User: The target is a DsrE family protein: MHWTILIKSHPDAHGNPVLQGLRVAAAACADGVEISLFLAEEAALLALHTEALSERQRVHHDLMAEIQELGVAIHVIGFEWLQEAKGQTLRPGIQIASMKTLVRQMKLSDQVITL

The starting minibinder is: NSFALAAGGLTPEEYRSFMRGMDILLNALVMTVARQNGIRVTPINEKVYDDEDDEDIRFAVDRLEEIGDDEDAILDAFDELEERARRKARR

Model: Every structure and binding outcome here is a computed prediction, not a measurement.

User: Binder Val33 rests against target Val103 and Met106, while binder Asn45 grazes target Gly15, Pro17 and Gln20. Is p.Val33Ile + p.Asn45Gly predicted to make binding less effective?

Model: No, more effective in the prediction, so this mutant becomes the baseline. Ile33 keeps the same partners, and Gly45 has no lasting contact. The extra carbon may fill the hydrophobic patch better, but neither mutation can take the credit alone.

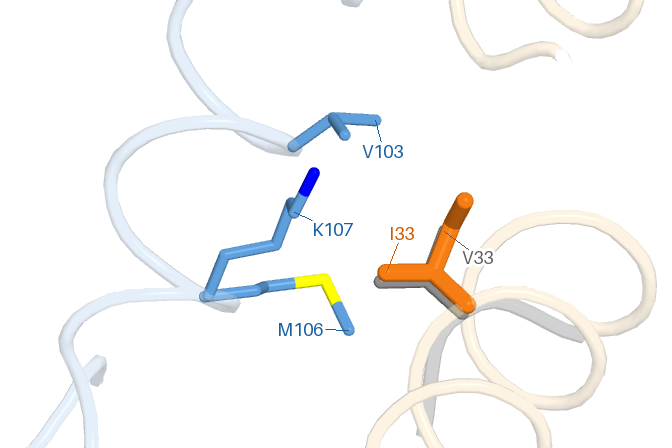
The p.Val33Ile site, with the old side chain gray, the new one orange, and target Val103, Met106 and Lys107 blue. Each close-up shows one of several predicted models, with close polar atoms joined by dashes; the text goes by what most predictions agree on, which may be fewer bonds.

User: Binder Ala34 brushes target Met106, and binder Leu75 lies on target Met99 and Lys100. With p.Ala34Leu + p.Leu75Met, does the modelled binder hold on any differently?

Model: Yes, its predicted hold is far weaker, and the baseline stays. Leu34 reaches target Val112, while Met75 keeps the old contacts. Leucine may be too bulky at 34, though the methionine could also contribute.

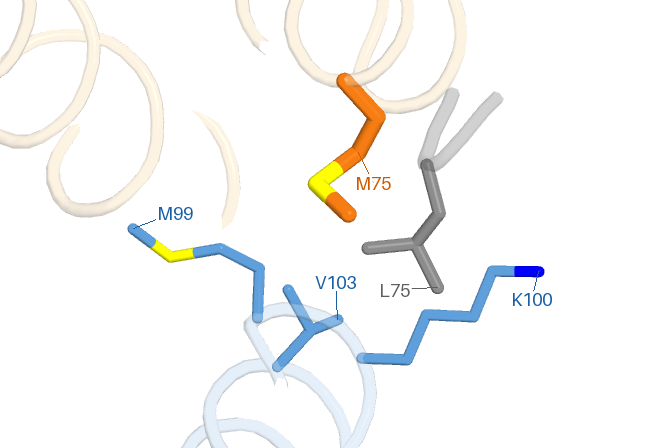
The p.Leu75Met site with target Met99, Lys100 and Val103.

User: Binder Thr42 hydrogen-bonds to target Gln111 and pairs its backbone with target Val112 and Thr114. Is p.Ala34Leu + p.Thr42Tyr predicted to be the better binder?

Model: No, predicted far worse. Tyr42 keeps the backbone pairing and leans on target Gln111 and Ile113, but loses the Gln111 hydrogen bond. Leu34 again meets target Val112. Its presence in both large losses makes crowding there a reasonable suspect.

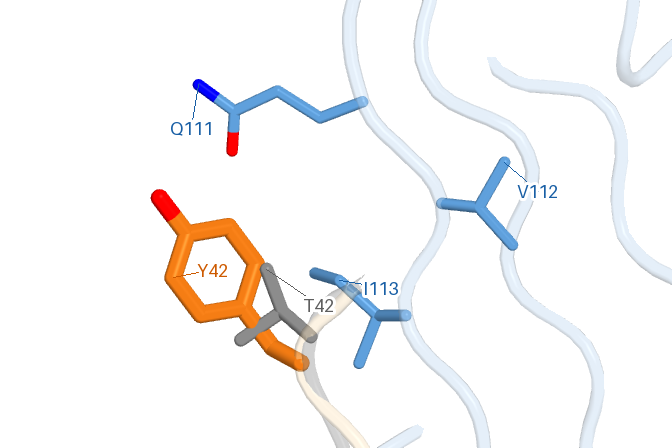
The p.Thr42Tyr site with target Gln111, Val112 and Ile113.

User: Binder Asn1 has no stable partner, and Phe78, in the binder's third helix, covers target Met99. Is p.Asn1Ser + p.Phe78Leu predicted to strengthen or weaken binding?

Model: It is predicted to weaken it. Ser1 stays free, and Leu78 still touches Met99. Aromatic rings pair well with methionine's sulfur, so the smaller leucine may be a poorer partner.

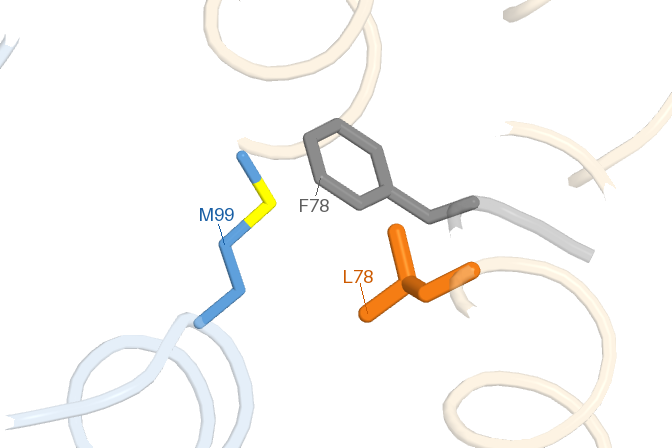
The p.Phe78Leu site with target Met99.

User: Binder Tyr15 hydrogen-bonds to target Glu42, and binder Arg40 pairs its backbone with target Val112. Is p.Tyr15Phe + p.Arg40Gln harmful or helpful to the predicted complex?

Model: Harmful, as modelled. Gln40 retains the backbone bond, but Phe15, lacking the hydroxyl, no longer engages the target. The cost could come from that lost hydrogen bond or from removing a positive charge near target Asp110.

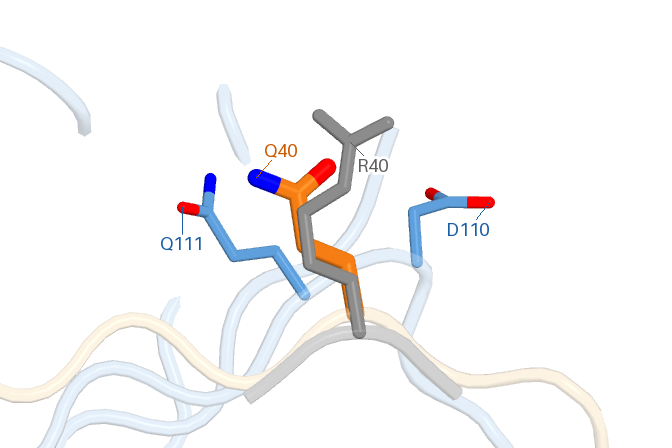
The p.Arg40Gln site with target Asp110 and Gln111.

User: Binder Asn27 and Thr42 hydrogen-bond to target Lys8 and Gln111, respectively. Any predicted binding penalty from p.Asn27Leu + p.Thr42Asn?

Model: Yes, a penalty is predicted. Asn42 preserves both the Gln111 bond and the strand pairing, whereas Leu27 loses touch with the target. Leucine's side chain cannot accept a hydrogen bond from lysine, though losing threonine's preference for strands may matter too.

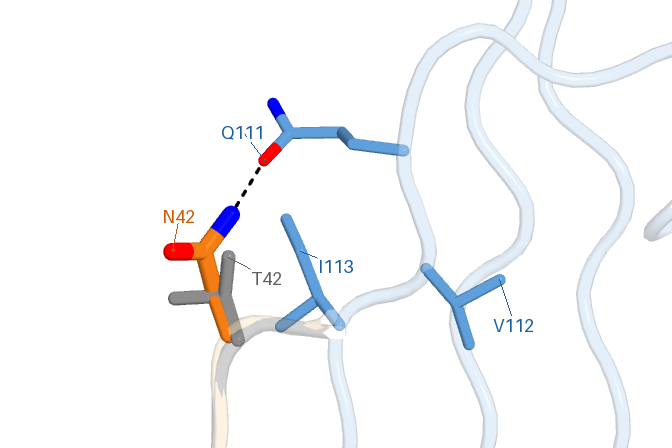
The p.Thr42Asn site with target Gln111, Val112 and Ile113.

User: Binder Phe78 sits on target Met99, and binder Arg86 on target Trp81. Does p.Phe78Trp + p.Arg86Tyr render the binder less effective in the prediction?

Model: No, it is predicted to be about equally effective, so the baseline stays. Both new rings keep the old partners, which suggests that position 78 has room for a larger aromatic and that 86 may not need a charge.

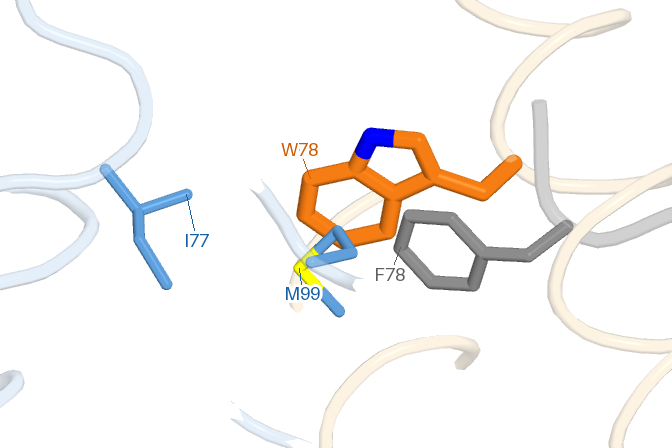
The p.Phe78Trp site with target Ile77 and Met99.

User: Binder Ala6 touches target Lys86, and Leu29, in the binder's first helix, spans target Met99 and Val103. If we swap in p.Ala6Gly + p.Leu29Ile, does the predicted hold change?

Model: Yes, it is expected to loosen. Gly6 only skims target Trp81, Ala85 and Lys86, and Ile29 keeps Met99 but loses Val103. Branching near the backbone may fit poorly at 29, and glycine may slacken the binder's loop.

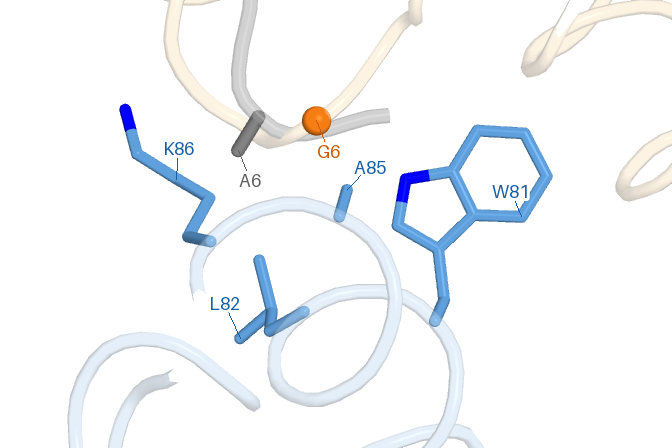
The p.Ala6Gly site with target Trp81, Leu82, Ala85 and Lys86.

User: What about p.Tyr15Lys + p.Leu29Trp, replacing the tyrosine bonded to target Glu42 and that same leucine? Is it predicted to bind better?

Model: No, predicted worse. Lys15 hydrogen-bonds to target Gln83 instead, and Trp29 reaches target Leu102 as well as Met99 and Val103. The salt bridge from binder Glu71 to target Lys107 disappears, so the large ring may displace its neighbors, although the Glu42 bond is also gone.

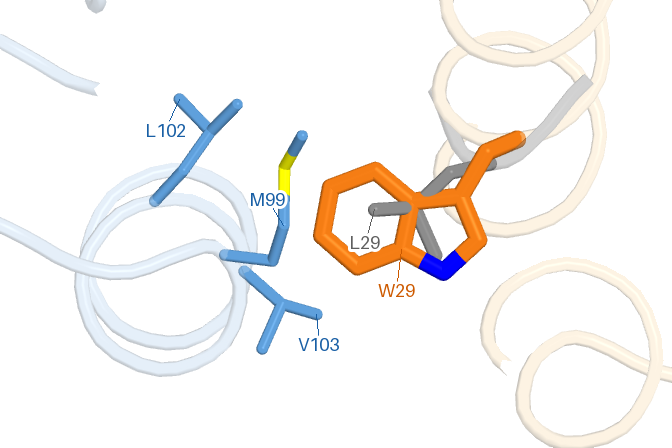
The p.Leu29Trp site with target Met99, Leu102 and Val103.

User: Binder Leu26 nestles among target Leu6, Lys8, Glu41 and Met99, a helical turn from binder Leu29. Is p.Leu26Gly + p.Leu29Phe predicted to strengthen or weaken binding?

Model: It is predicted to weaken it greatly. Phe29 retains target Met99 and Val103, but Gly26 merely grazes Glu41. Glycine probably leaves a cavity and destabilizes the helix, though the phenylalanine's share cannot be separated.

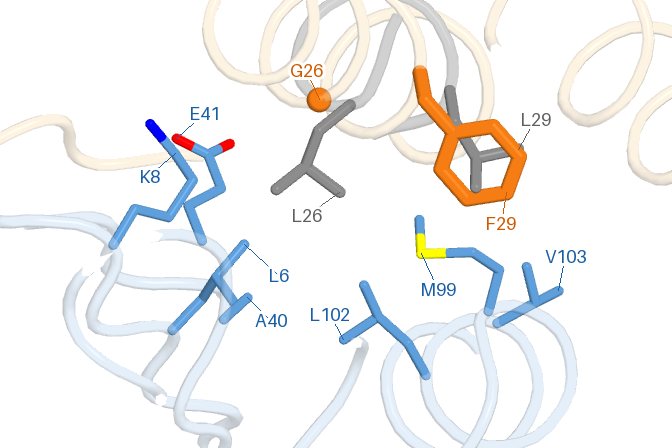
The p.Leu26Gly + p.Leu29Phe sites with target Leu6, Lys8, Glu41, Met99 and Val103.

User: Binder Asp56 has no regular target partner, while binder Phe78 meets target Met99. Is p.Asp56Met + p.Phe78Leu harmful or helpful to the modelled complex?

Model: Harmful, by prediction. Met56 stays off the target, and Leu78 remains on Met99. Both mutants carrying Leu78 fare worse while the one with Trp78 holds level, suggesting a preference for an aromatic ring.

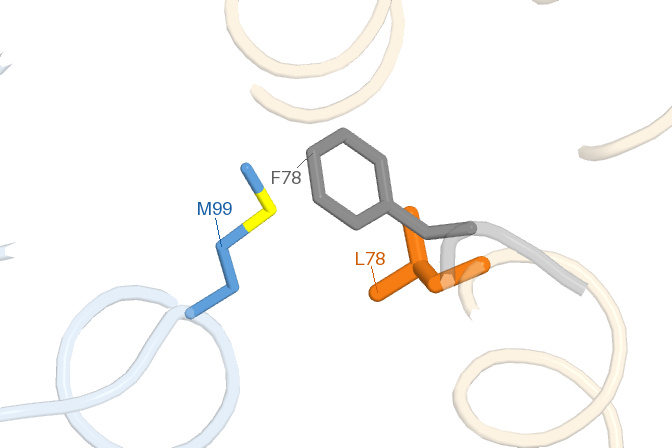
Target Met99 beside the p.Phe78Leu site.

User: Binder Ile44 lies against target Ile113 and Leu115, with a backbone bond to target Thr114. Binder Leu75 touches target Met99 and Lys100. Any computed penalty from p.Ile44Val + p.Leu75Ile?

Model: Yes, predicted binding suffers. Val44 keeps the backbone bond and Leu115 but loses Ile113, while Ile75 adds target Val103. Valine may be too short to cover this hydrophobic stretch of strand.

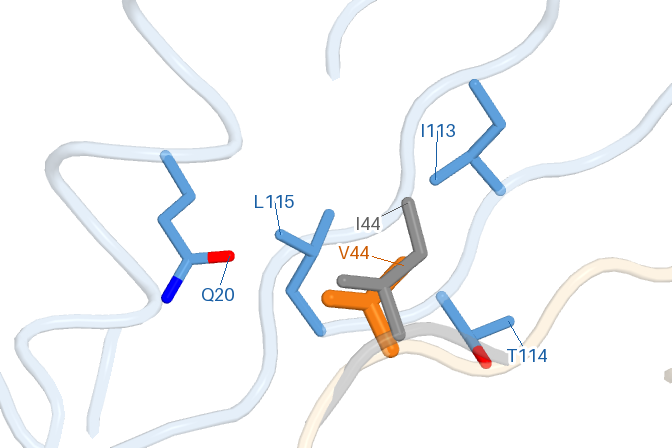
The p.Ile44Val site with target Gln20, Ile113, Thr114 and Leu115.

User: Binder Asp72 forms a salt bridge with target Lys100. Does changing it along with Ile44, in p.Ile44Phe + p.Asp72Leu, make predicted binding less effective?

Model: No, about equally effective as computed, and the baseline is kept. Phe44 covers target Ile113 and Leu115 and retains the backbone bond, while Leu72 loses contact. Either the salt bridge matters little or the ring offsets its loss.

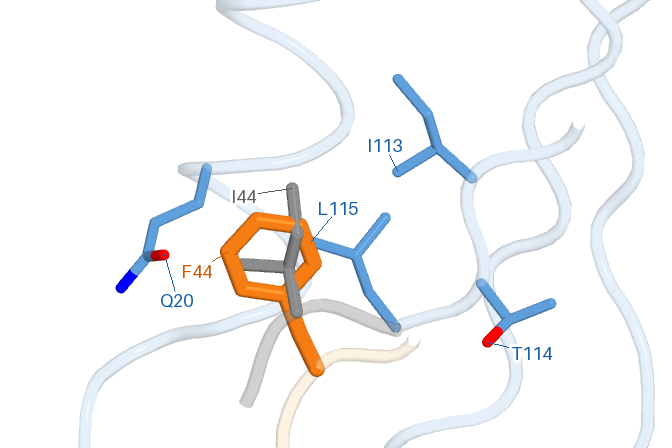
The p.Ile44Phe site with target Gln20, Ile113, Thr114 and Leu115.

User: Binder Phe3 rests on target Trp81 and Leu82, and binder Leu29 on target Met99 and Val103. With p.Phe3Tyr + p.Leu29Ile, does the modelled binder hold on differently?

Model: Yes, its predicted grip weakens. Tyr3 finds no stable partner, and binder Ala7 and Arg86 come off Trp81. Ile29 again loses Val103, a recurring loss that casts suspicion on the isoleucine.

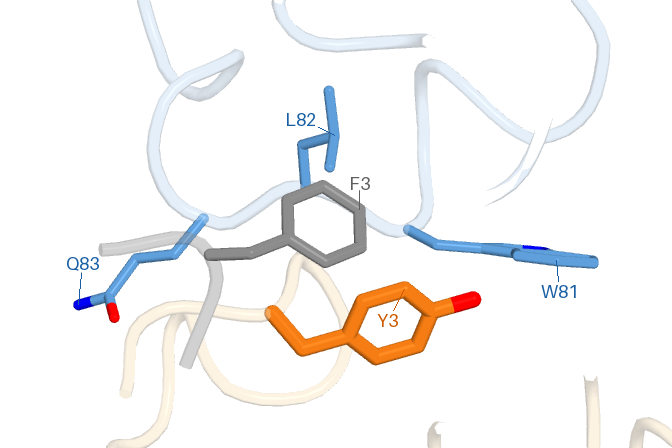
The p.Phe3Tyr site, old binder overlaid on the new pose, with target Trp81, Leu82 and Gln83.

User: Binder Met31 makes no lasting target contact. Is p.Phe3Tyr + p.Met31Glu, again altering the ring on target Trp81 and Leu82, predicted to be the better binder?

Model: Yes, predicted better, and it becomes the baseline. Tyr3 now settles on target Pro11, Leu45 and Gln57. Target Trp81 gains a backbone hydrogen bond with binder Gly8 and contact with binder Leu10, while Glu31 stays off the target. The rearranged loop may explain the gain, but Tyr3 behaves differently in the previous mutant, so the credit belongs to the pair.

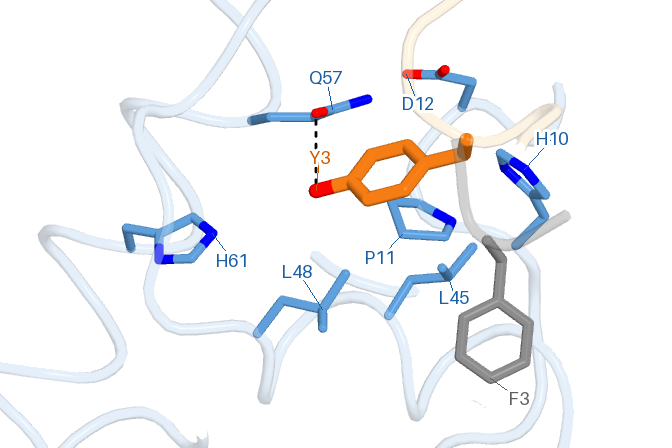
The p.Phe3Tyr site, old binder overlaid on the new pose, with target residues including Pro11, Leu45 and Gln57.

User: Binder Met22 lightly brushes target Glu41 and Met99, and binder Gly45 is unengaged. Is p.Met22Leu + p.Gly45Asn predicted to strengthen or weaken binding?

Model: Neither; predicted binding stays about the same, and the baseline stands. Leu22 grazes Glu41, while Asn45 touches target Pro17 and hydrogen-bonds to target Gln20. That bond may do little more than replace one with water.

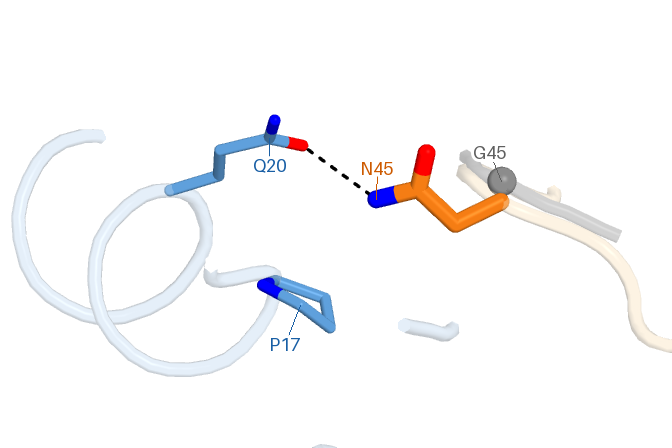
The p.Gly45Asn site with target Pro17 and Gln20.

User: Binder Leu29 now contacts target Val103, and binder Ile39 leans on target Gln111. Is p.Leu29Lys + p.Ile39Ser harmful or helpful to the predicted complex?

Model: Very harmful, as modelled. Lys29 still meets Val103, and Ser39 shifts to target Asp110. Placing a charge against a hydrophobic patch and removing isoleucine's nonpolar bulk could each be costly.

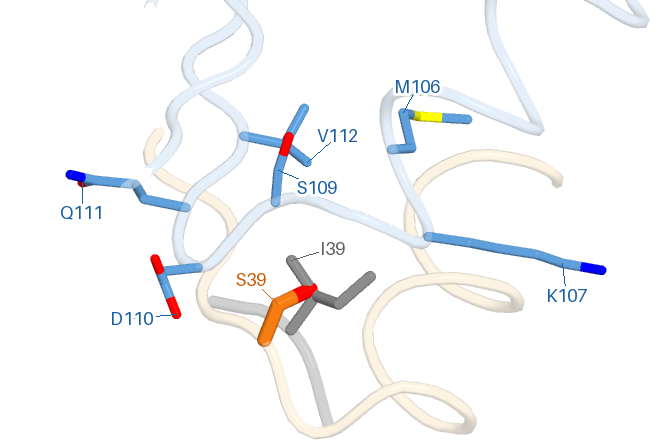
The p.Ile39Ser site with target residues including Met106, Asp110 and Gln111.

User: Binder Leu5 has no settled partner, while binder Leu10 lies against target Trp81. Any expected binding penalty from p.Leu5Met + p.Leu10Gln?

Model: Yes, a large predicted penalty. Met5 stays free, Gln10 only skims target Gln83, and binder Gly8 loses its backbone bond to Trp81. A hydrophobic side chain at 10 may be what anchors this loop.

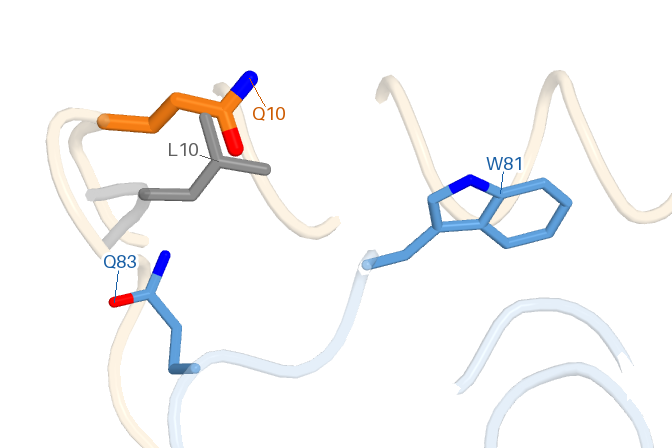
The p.Leu10Gln site with target Trp81 and Gln83.

User: Binder Ala7 grazes target Trp81 and Leu82, and binder Gly8 bonds to the Trp81 backbone. Is p.Ala7Gly + p.Gly8Asp predicted to render the binder less effective?

Model: No, it is predicted to be about as effective, so the baseline stays. Gly7 brushes target Trp81 and Gln83. Asp8 keeps the backbone bond and adds a salt bridge to target Lys86, whose benefit may be offset by shedding water or by a looser loop.

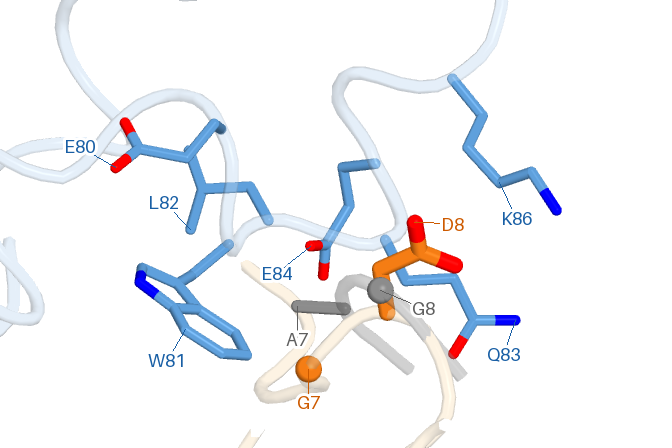
The p.Ala7Gly + p.Gly8Asp sites with target residues including Trp81, Gln83 and Lys86.

User: Which design comes out best overall?

Model: The one carrying p.Phe3Tyr + p.Met31Glu + p.Val33Ile + p.Asn45Gly. It is predicted to bind far better than the start, with a confidently modelled interface.

Its sequence is: NSYALAAGGLTPEEYRSFMRGMDILLNALVETIARQNGIRVTPIGEKVYDDEDDEDIRFAVDRLEEIGDDEDAILDAFDELEERARRKARR

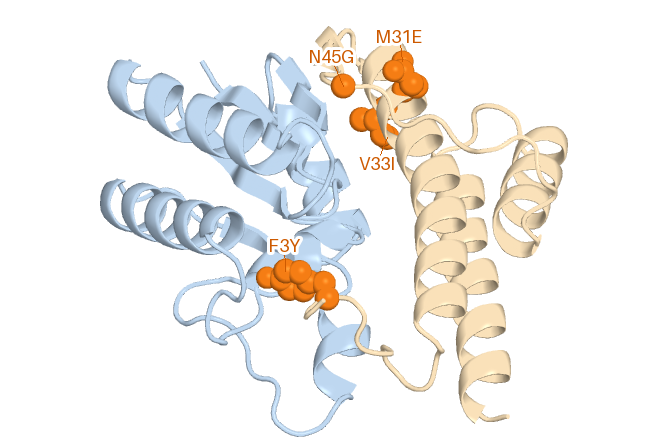
The final complex, with the target pale blue, the binder pale orange and side chains that differ from the start as orange spheres.

User: What does this target want from a binder?

Model: The mutations come in pairs, so preferences at single positions are inferences. The predictions favor a hydrophobic face on the binder's first helix: Leu26, Leu29, Val30 and Ile33 against target Leu6, Met99, Val103 and Met106, supported by an aromatic ring at binder position 78. Beside that face, binder Asp23 and Asn27 offer polar partners to target Lys8.

They also favor backbone pairing of binder residues 40, 42 and 44 with target Val112 and Thr114, with nonpolar bulk at 39 and isoleucine or phenylalanine at 44 to cover target Ile113 and Leu115. In the binder's opening loop, they favor Leu10 and a backbone bond from position 8 holding target Trp81, with Tyr3 against target Pro11 and Leu45.

They disfavor mutants with glycine at binder position 26, added bulk at 34, smaller side chains at 44 or 78, polar ones at 10 or 39, or any tested replacement for Leu29. Extra hydrogen bonds and salt bridges at the rim bring no clear predicted gain, so preserving the hydrophobic fit and the backbone pairing comes first.